Engineer: The target is an ArsR/SmtB family metalloregulator transcription factor from Agrococcus: MSEVLRKESEDDRVFKALASPIRRRMLDELKASEKTTGALCEALPELDRTTVLQHLRVLEDAALVTGRKVGRERHLSLSPMPIKRIHDRWIGDYMRAAVELFGELDAD

The starting design is a 90-residue minibinder: SKLKEKLKKMFLDIIPKMGEFIILLFIGKGSDDEKEREELYDKAIDIYFEIRDESEELIEFLEKTGYDRIAKKVESLMAHFFDEYAKLLQ

Where do they meet?

Analyst: Binder helices 1 and 3 lie along the target's largely hydrophobic stretch from W90 to L105, while helices 1 and 2 reach target F15 through R24. All structures and binding effects here are predictions; no binder has been made or tested.

Engineer: What do the binder mutations L7→M and I27→M do to the strength of the complex?

Analyst: They strengthen it in the prediction, making this the parent, the design to beat. M7 keeps leucine's contact with target L105. The longer M27 retains target L18 and A19 and reaches R24, though binder E36 loses its salt bridge there. Extra packing may help, but neither mutation is isolated.

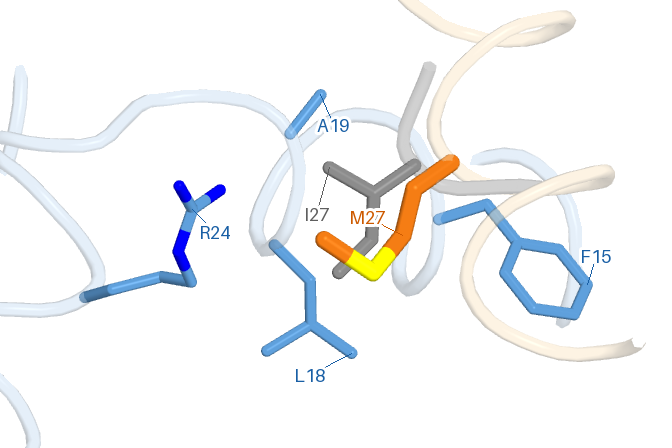
I27→M beside target L18, A19 and R24, with the old side chain gray, the new orange and target residues blue. Only one of the repeated predictions is pictured each time, with dashes for its possible hydrogen bonds; some don't hold up in repeat predictions, and the text doesn't count them.

Engineer: What is the net effect of F26→W with M27→E?

Analyst: A large predicted loss, with no reliable pose. The parent's F26 rests against target F15 and W90. A bulkier ring there, or a charge beside target L18 and A19, could each disrupt the fit.

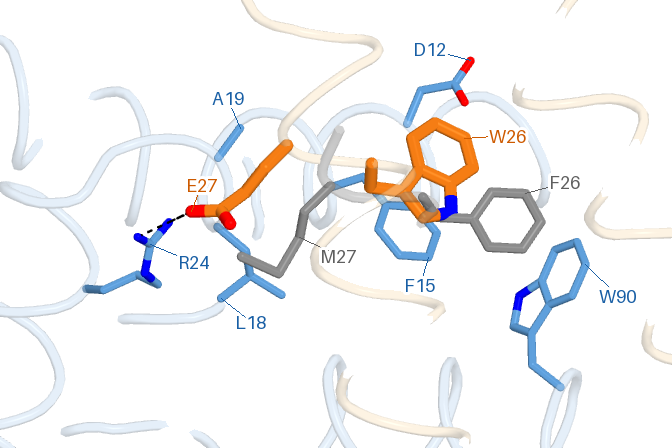
F26→W and M27→E with target F15, L18, A19 and W90.

Engineer: If the parent acquires K8→W, which way does binding move?

Analyst: Downward, the prediction says. On helix 1, tryptophan keeps target F102 and adds V99, but gives up L105 and the salt bridge to D106. Added hydrophobic surface apparently cannot replace them.

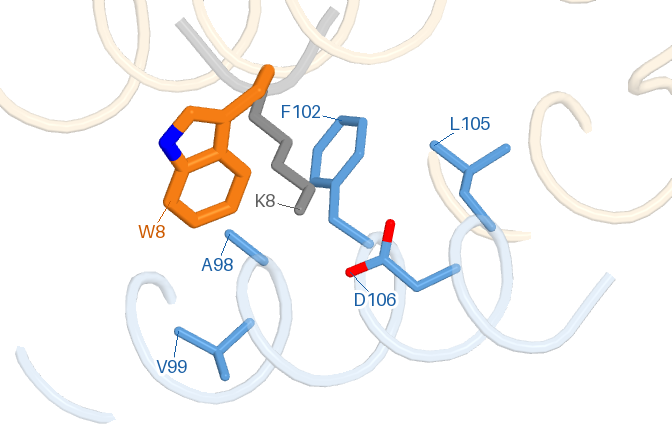
K8→W with target V99, F102, L105 and D106.

Engineer: Would swapping in I15→M and F81→L improve the design?

Analyst: No, a major predicted setback, leaving no trustworthy pose. In the parent, I15 contacts target Y94 and M95, and F81 meets Y94 from helix 3. Either may depend on its shape.

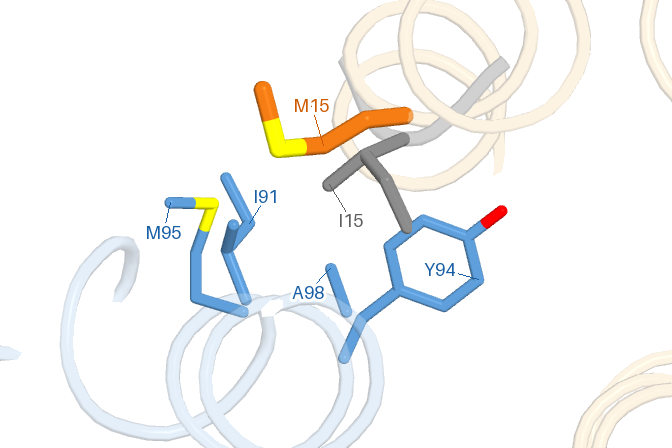
I15→M with target Y94, M95 and A98.

Engineer: How do F11→H and G30→M change affinity?

Analyst: They raise predicted affinity, and both carry forward. H11 trades target A98 and L101 for V99, keeping F102. Glycine only grazed target K16, whereas M30 lies against D12, F15 and K16. Filling that space is a plausible benefit, though credit belongs to the pair.

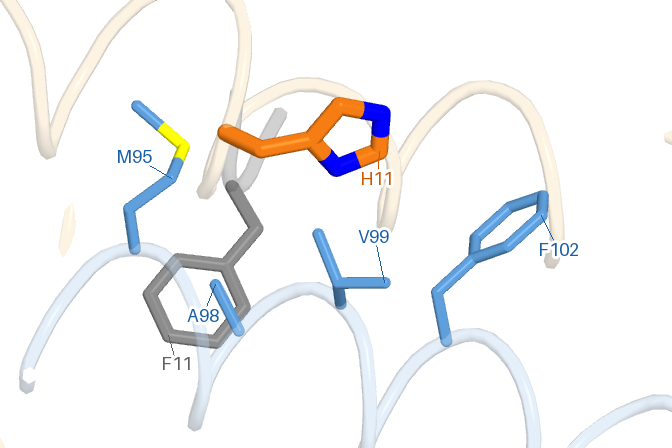
F11→H with target A98, V99 and F102, the old binder overlaid on the new pose.

Engineer: What do L40→S and E84→D do to the complex?

Analyst: They are predicted to weaken it. On helix 2, the small, polar serine loses leucine's contact with target A19. D84 hydrogen-bonds to target Y94, which glutamate only brushed, but that seemingly cannot compensate.

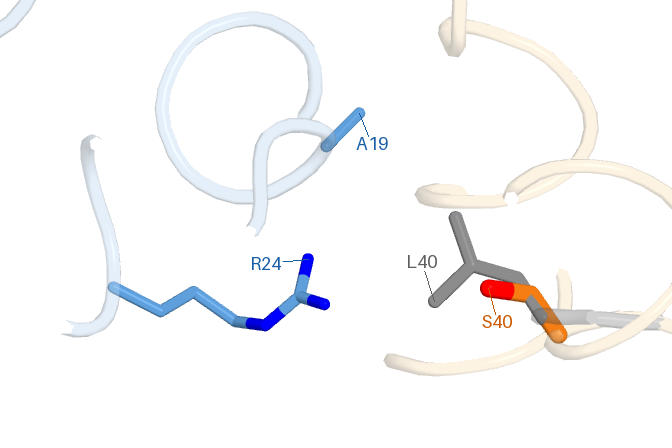
L40→S with target A19 and R24.

Engineer: And the net effect of P16→E with I23→M?

Analyst: A predicted gain, giving a new parent. M23 settles against target F15 and I86, where isoleucine scarcely reached F15. E16 loses proline's faint touch on target M95, but removing a proline could steady helix 1. Either might contribute.

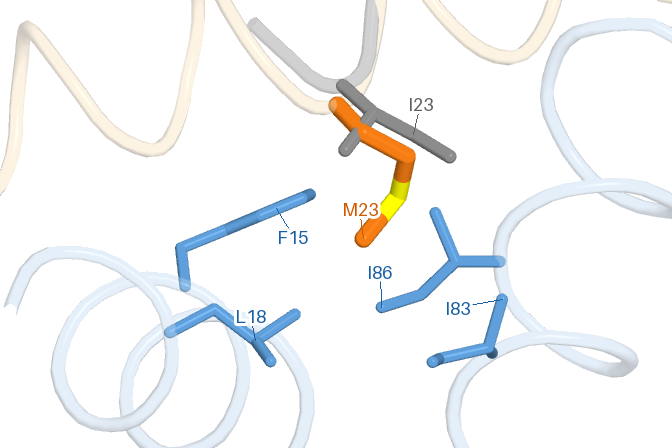
I23→M with target F15 and I86.

Engineer: Which way does I22→V move binding?

Analyst: Upward in the prediction, so valine stays. Both side chains contact target W90, so the contacts don't explain it. Perhaps a smaller residue sits more comfortably against that ring.

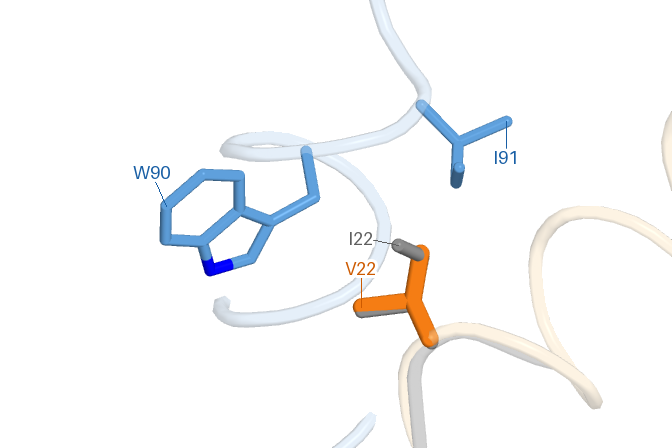
I22→V with target W90 and I91.

Engineer: Would R69→K with Y85→L be an improvement?

Analyst: No, a predicted setback. On helix 3, L85 engages target W90, which tyrosine now only skims, but K69 loses the salt bridge to target E104. Arginine's reach may matter more than the added packing.

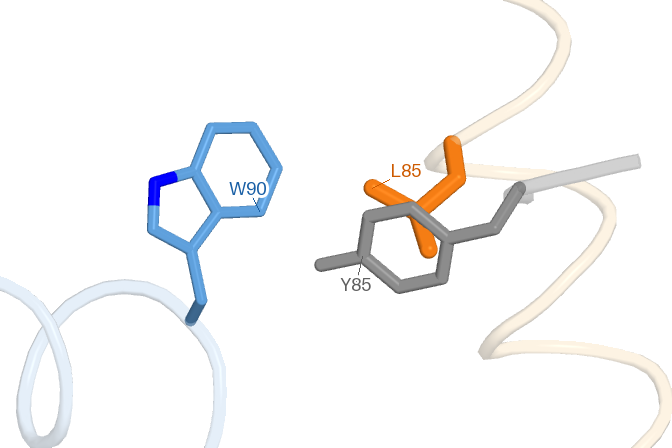
Y85→L with target W90.

Engineer: How do V74→A and E84→R change affinity?

Analyst: Predicted affinity is about unchanged, and the parent stays. Position 74 hardly meets target L101 either way. R84 drops the hydrogen bond E84 now makes to target Y94, while binder L77 gains contact with that ring, possibly offsetting it.

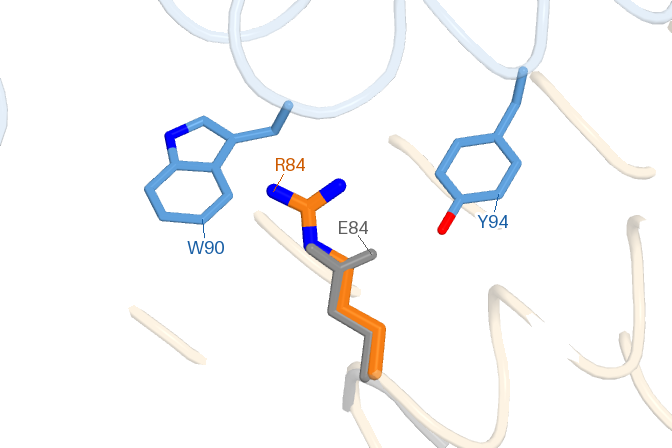
E84→R with target W90 and Y94.

Engineer: What do K4→A and M30→E do to the complex?

Analyst: They weaken the modelled binding. Alanine cannot make lysine's hydrogen bonds to the backbone of target L105 and D108. E30 keeps methionine's neighbors but puts negative charge beside target D12. Both are plausible costs.

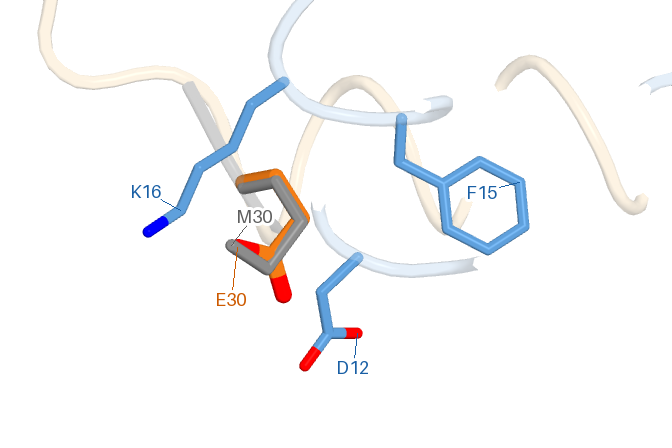
M30→E with target D12, F15 and K16.

Engineer: What is the net effect of V22→F?

Analyst: A large predicted loss. Phenylalanine adds target I91 to W90, but binder M23 loses target I86, M27 loses F15, and D32 loses its salt bridge to K16. The ring may wedge the surfaces apart, consistent with valine beating isoleucine.

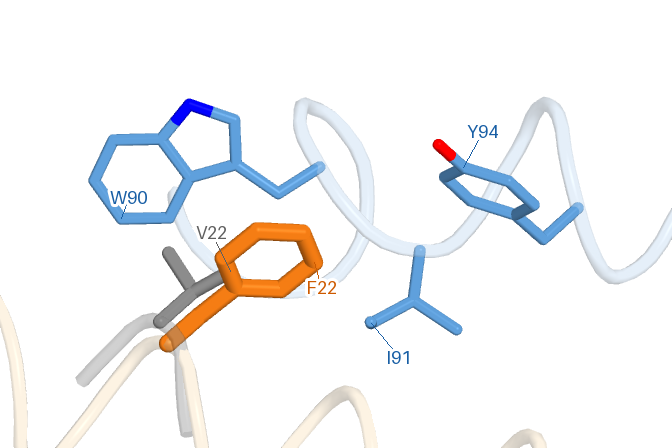
V22→F with target W90, I91 and Y94.

Engineer: Where does binding go with F26→M and L88→R?

Analyst: Downward, as modelled. M26 still meets target F15 and W90, and R88 newly reaches W90, but binder M23 slips off target I86 and E36 off A19. A flexible chain may brace this patch less well than a ring, though either mutation could be responsible.

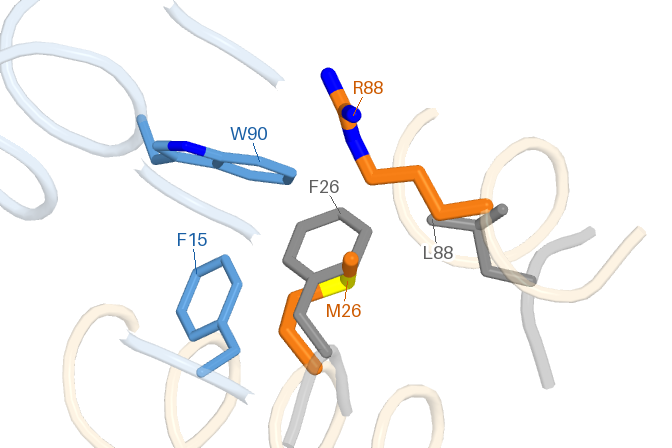
F26→M and L88→R with target F15 and W90.

Engineer: Would L88→R alone improve on the parent?

Analyst: No, it is also a predicted setback, so F26→M cannot simply take the blame. Neither residue at 88 holds a steady target contact here. Binder E36 again leaves target A19, but the cause is unclear.

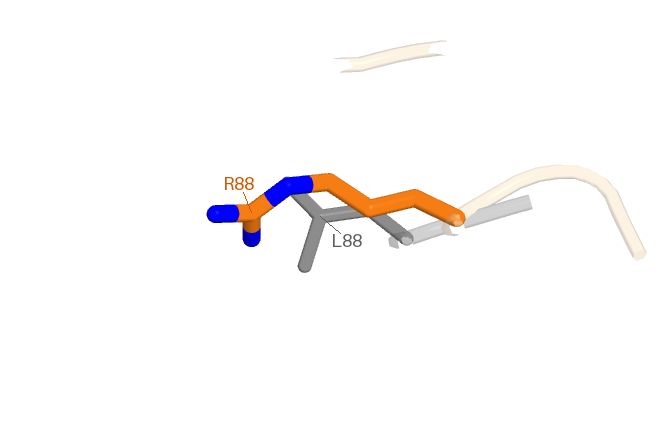
L88→R, with no target residue near enough to draw.

Engineer: How do M23→F and F26→L change affinity?

Analyst: They lower predicted affinity. F23 adds target L18, I83 and H87 to F15 and I86, while L26 keeps F15 and W90. The contacts don't explain the drop; crowding at 23 or the missing ring at 26 might.

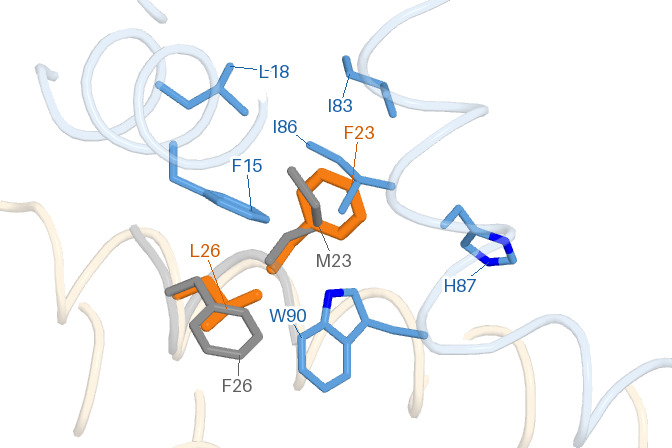
M23→F and F26→L with target F15, I83, I86, H87 and W90.

Engineer: What do L12→R and F81→V do to the complex?

Analyst: They weaken it sharply in the prediction, and no dependable pose emerges. Arginine brings charge where L12 meets hydrophobic target M95 and F102, and valine removes the ring against target Y94. Both F81 replacements lose the pose, but each has a companion mutation.

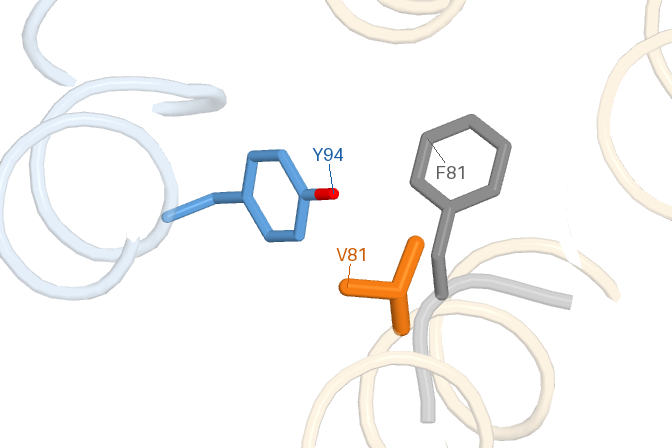
F81→V with target Y94.

Engineer: What is the net effect of H11→K?

Analyst: A large predicted loss. Lysine keeps the parent's contacts with target A98 and F102, but binder K4 loses its hold on target L105 and D108. This nonpolar patch probably suits a ring, like histidine or phenylalanine, better than a charged chain.

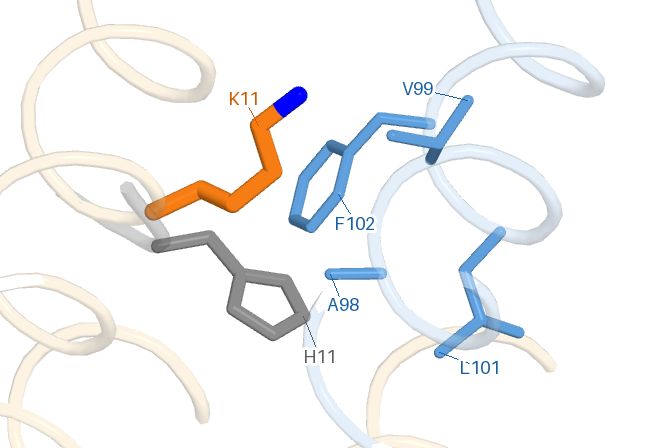
H11→K with target A98 and F102.

Engineer: Which way does S31→E move binding?

Analyst: Downward, by prediction. This loop glutamate leans on target A19, which serine only grazed, but binder E36 loses A19 and D32 loses its salt bridge to target K16. Another acid may unsettle its acidic neighbors.

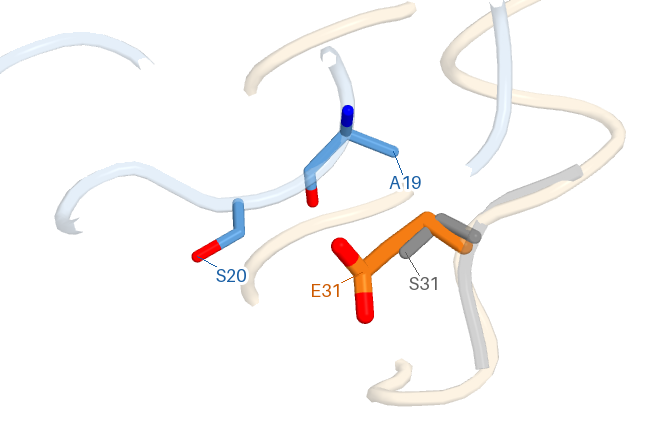
S31→E with target A19 and S20.

Engineer: Which design is best overall?

Analyst: The parent carrying L7→M, F11→H, P16→E, I22→V, I23→M, I27→M and G30→M. It has a confident modelled interface and is predicted to bind far better than the start: SKLKEKMKKMHLDIIEKMGEFVMLLFMGKMSDDEKEREELYDKAIDIYFEIRDESEELIEFLEKTGYDRIAKKVESLMAHFFDEYAKLLQ

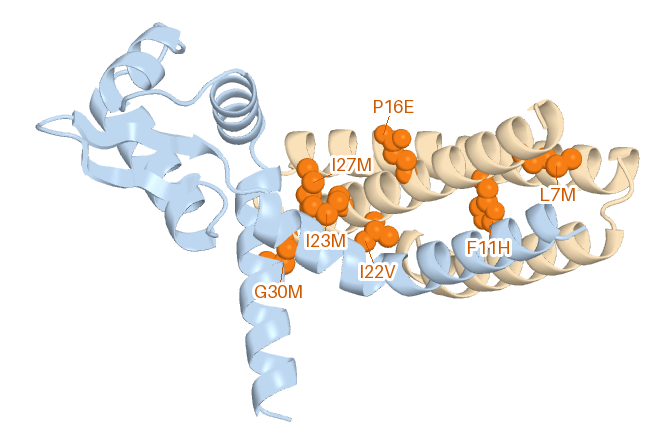
The final complex, target pale blue and binder pale orange, with side chains that differ from the start as orange spheres.

Engineer: So what does this target want from a binder?

Analyst: The predictions favor closely fitted hydrophobic packing with charges at its edges. Around target F15 and A19, that means methionines at binder 23, 27 and 30, plus L40. Target W90 suits a small valine at 22 alongside F26. Along target Y94 to F102, the favored set is binder H11, L12, I15 and F81. At the edges, binder K4 bonds to the target's terminal backbone, K8 pairs with target D106, R69 and K73 with E104, and D32 with K16.

They disfavor bulk at binder 22, tryptophan at 8, lysine at 11, glutamate at 31 and arginine at 88. Charges at 12, 27 and 30 also look risky, though that evidence, like much of the rest, comes from paired mutations. A new contact is a poor bargain when it displaces established ones.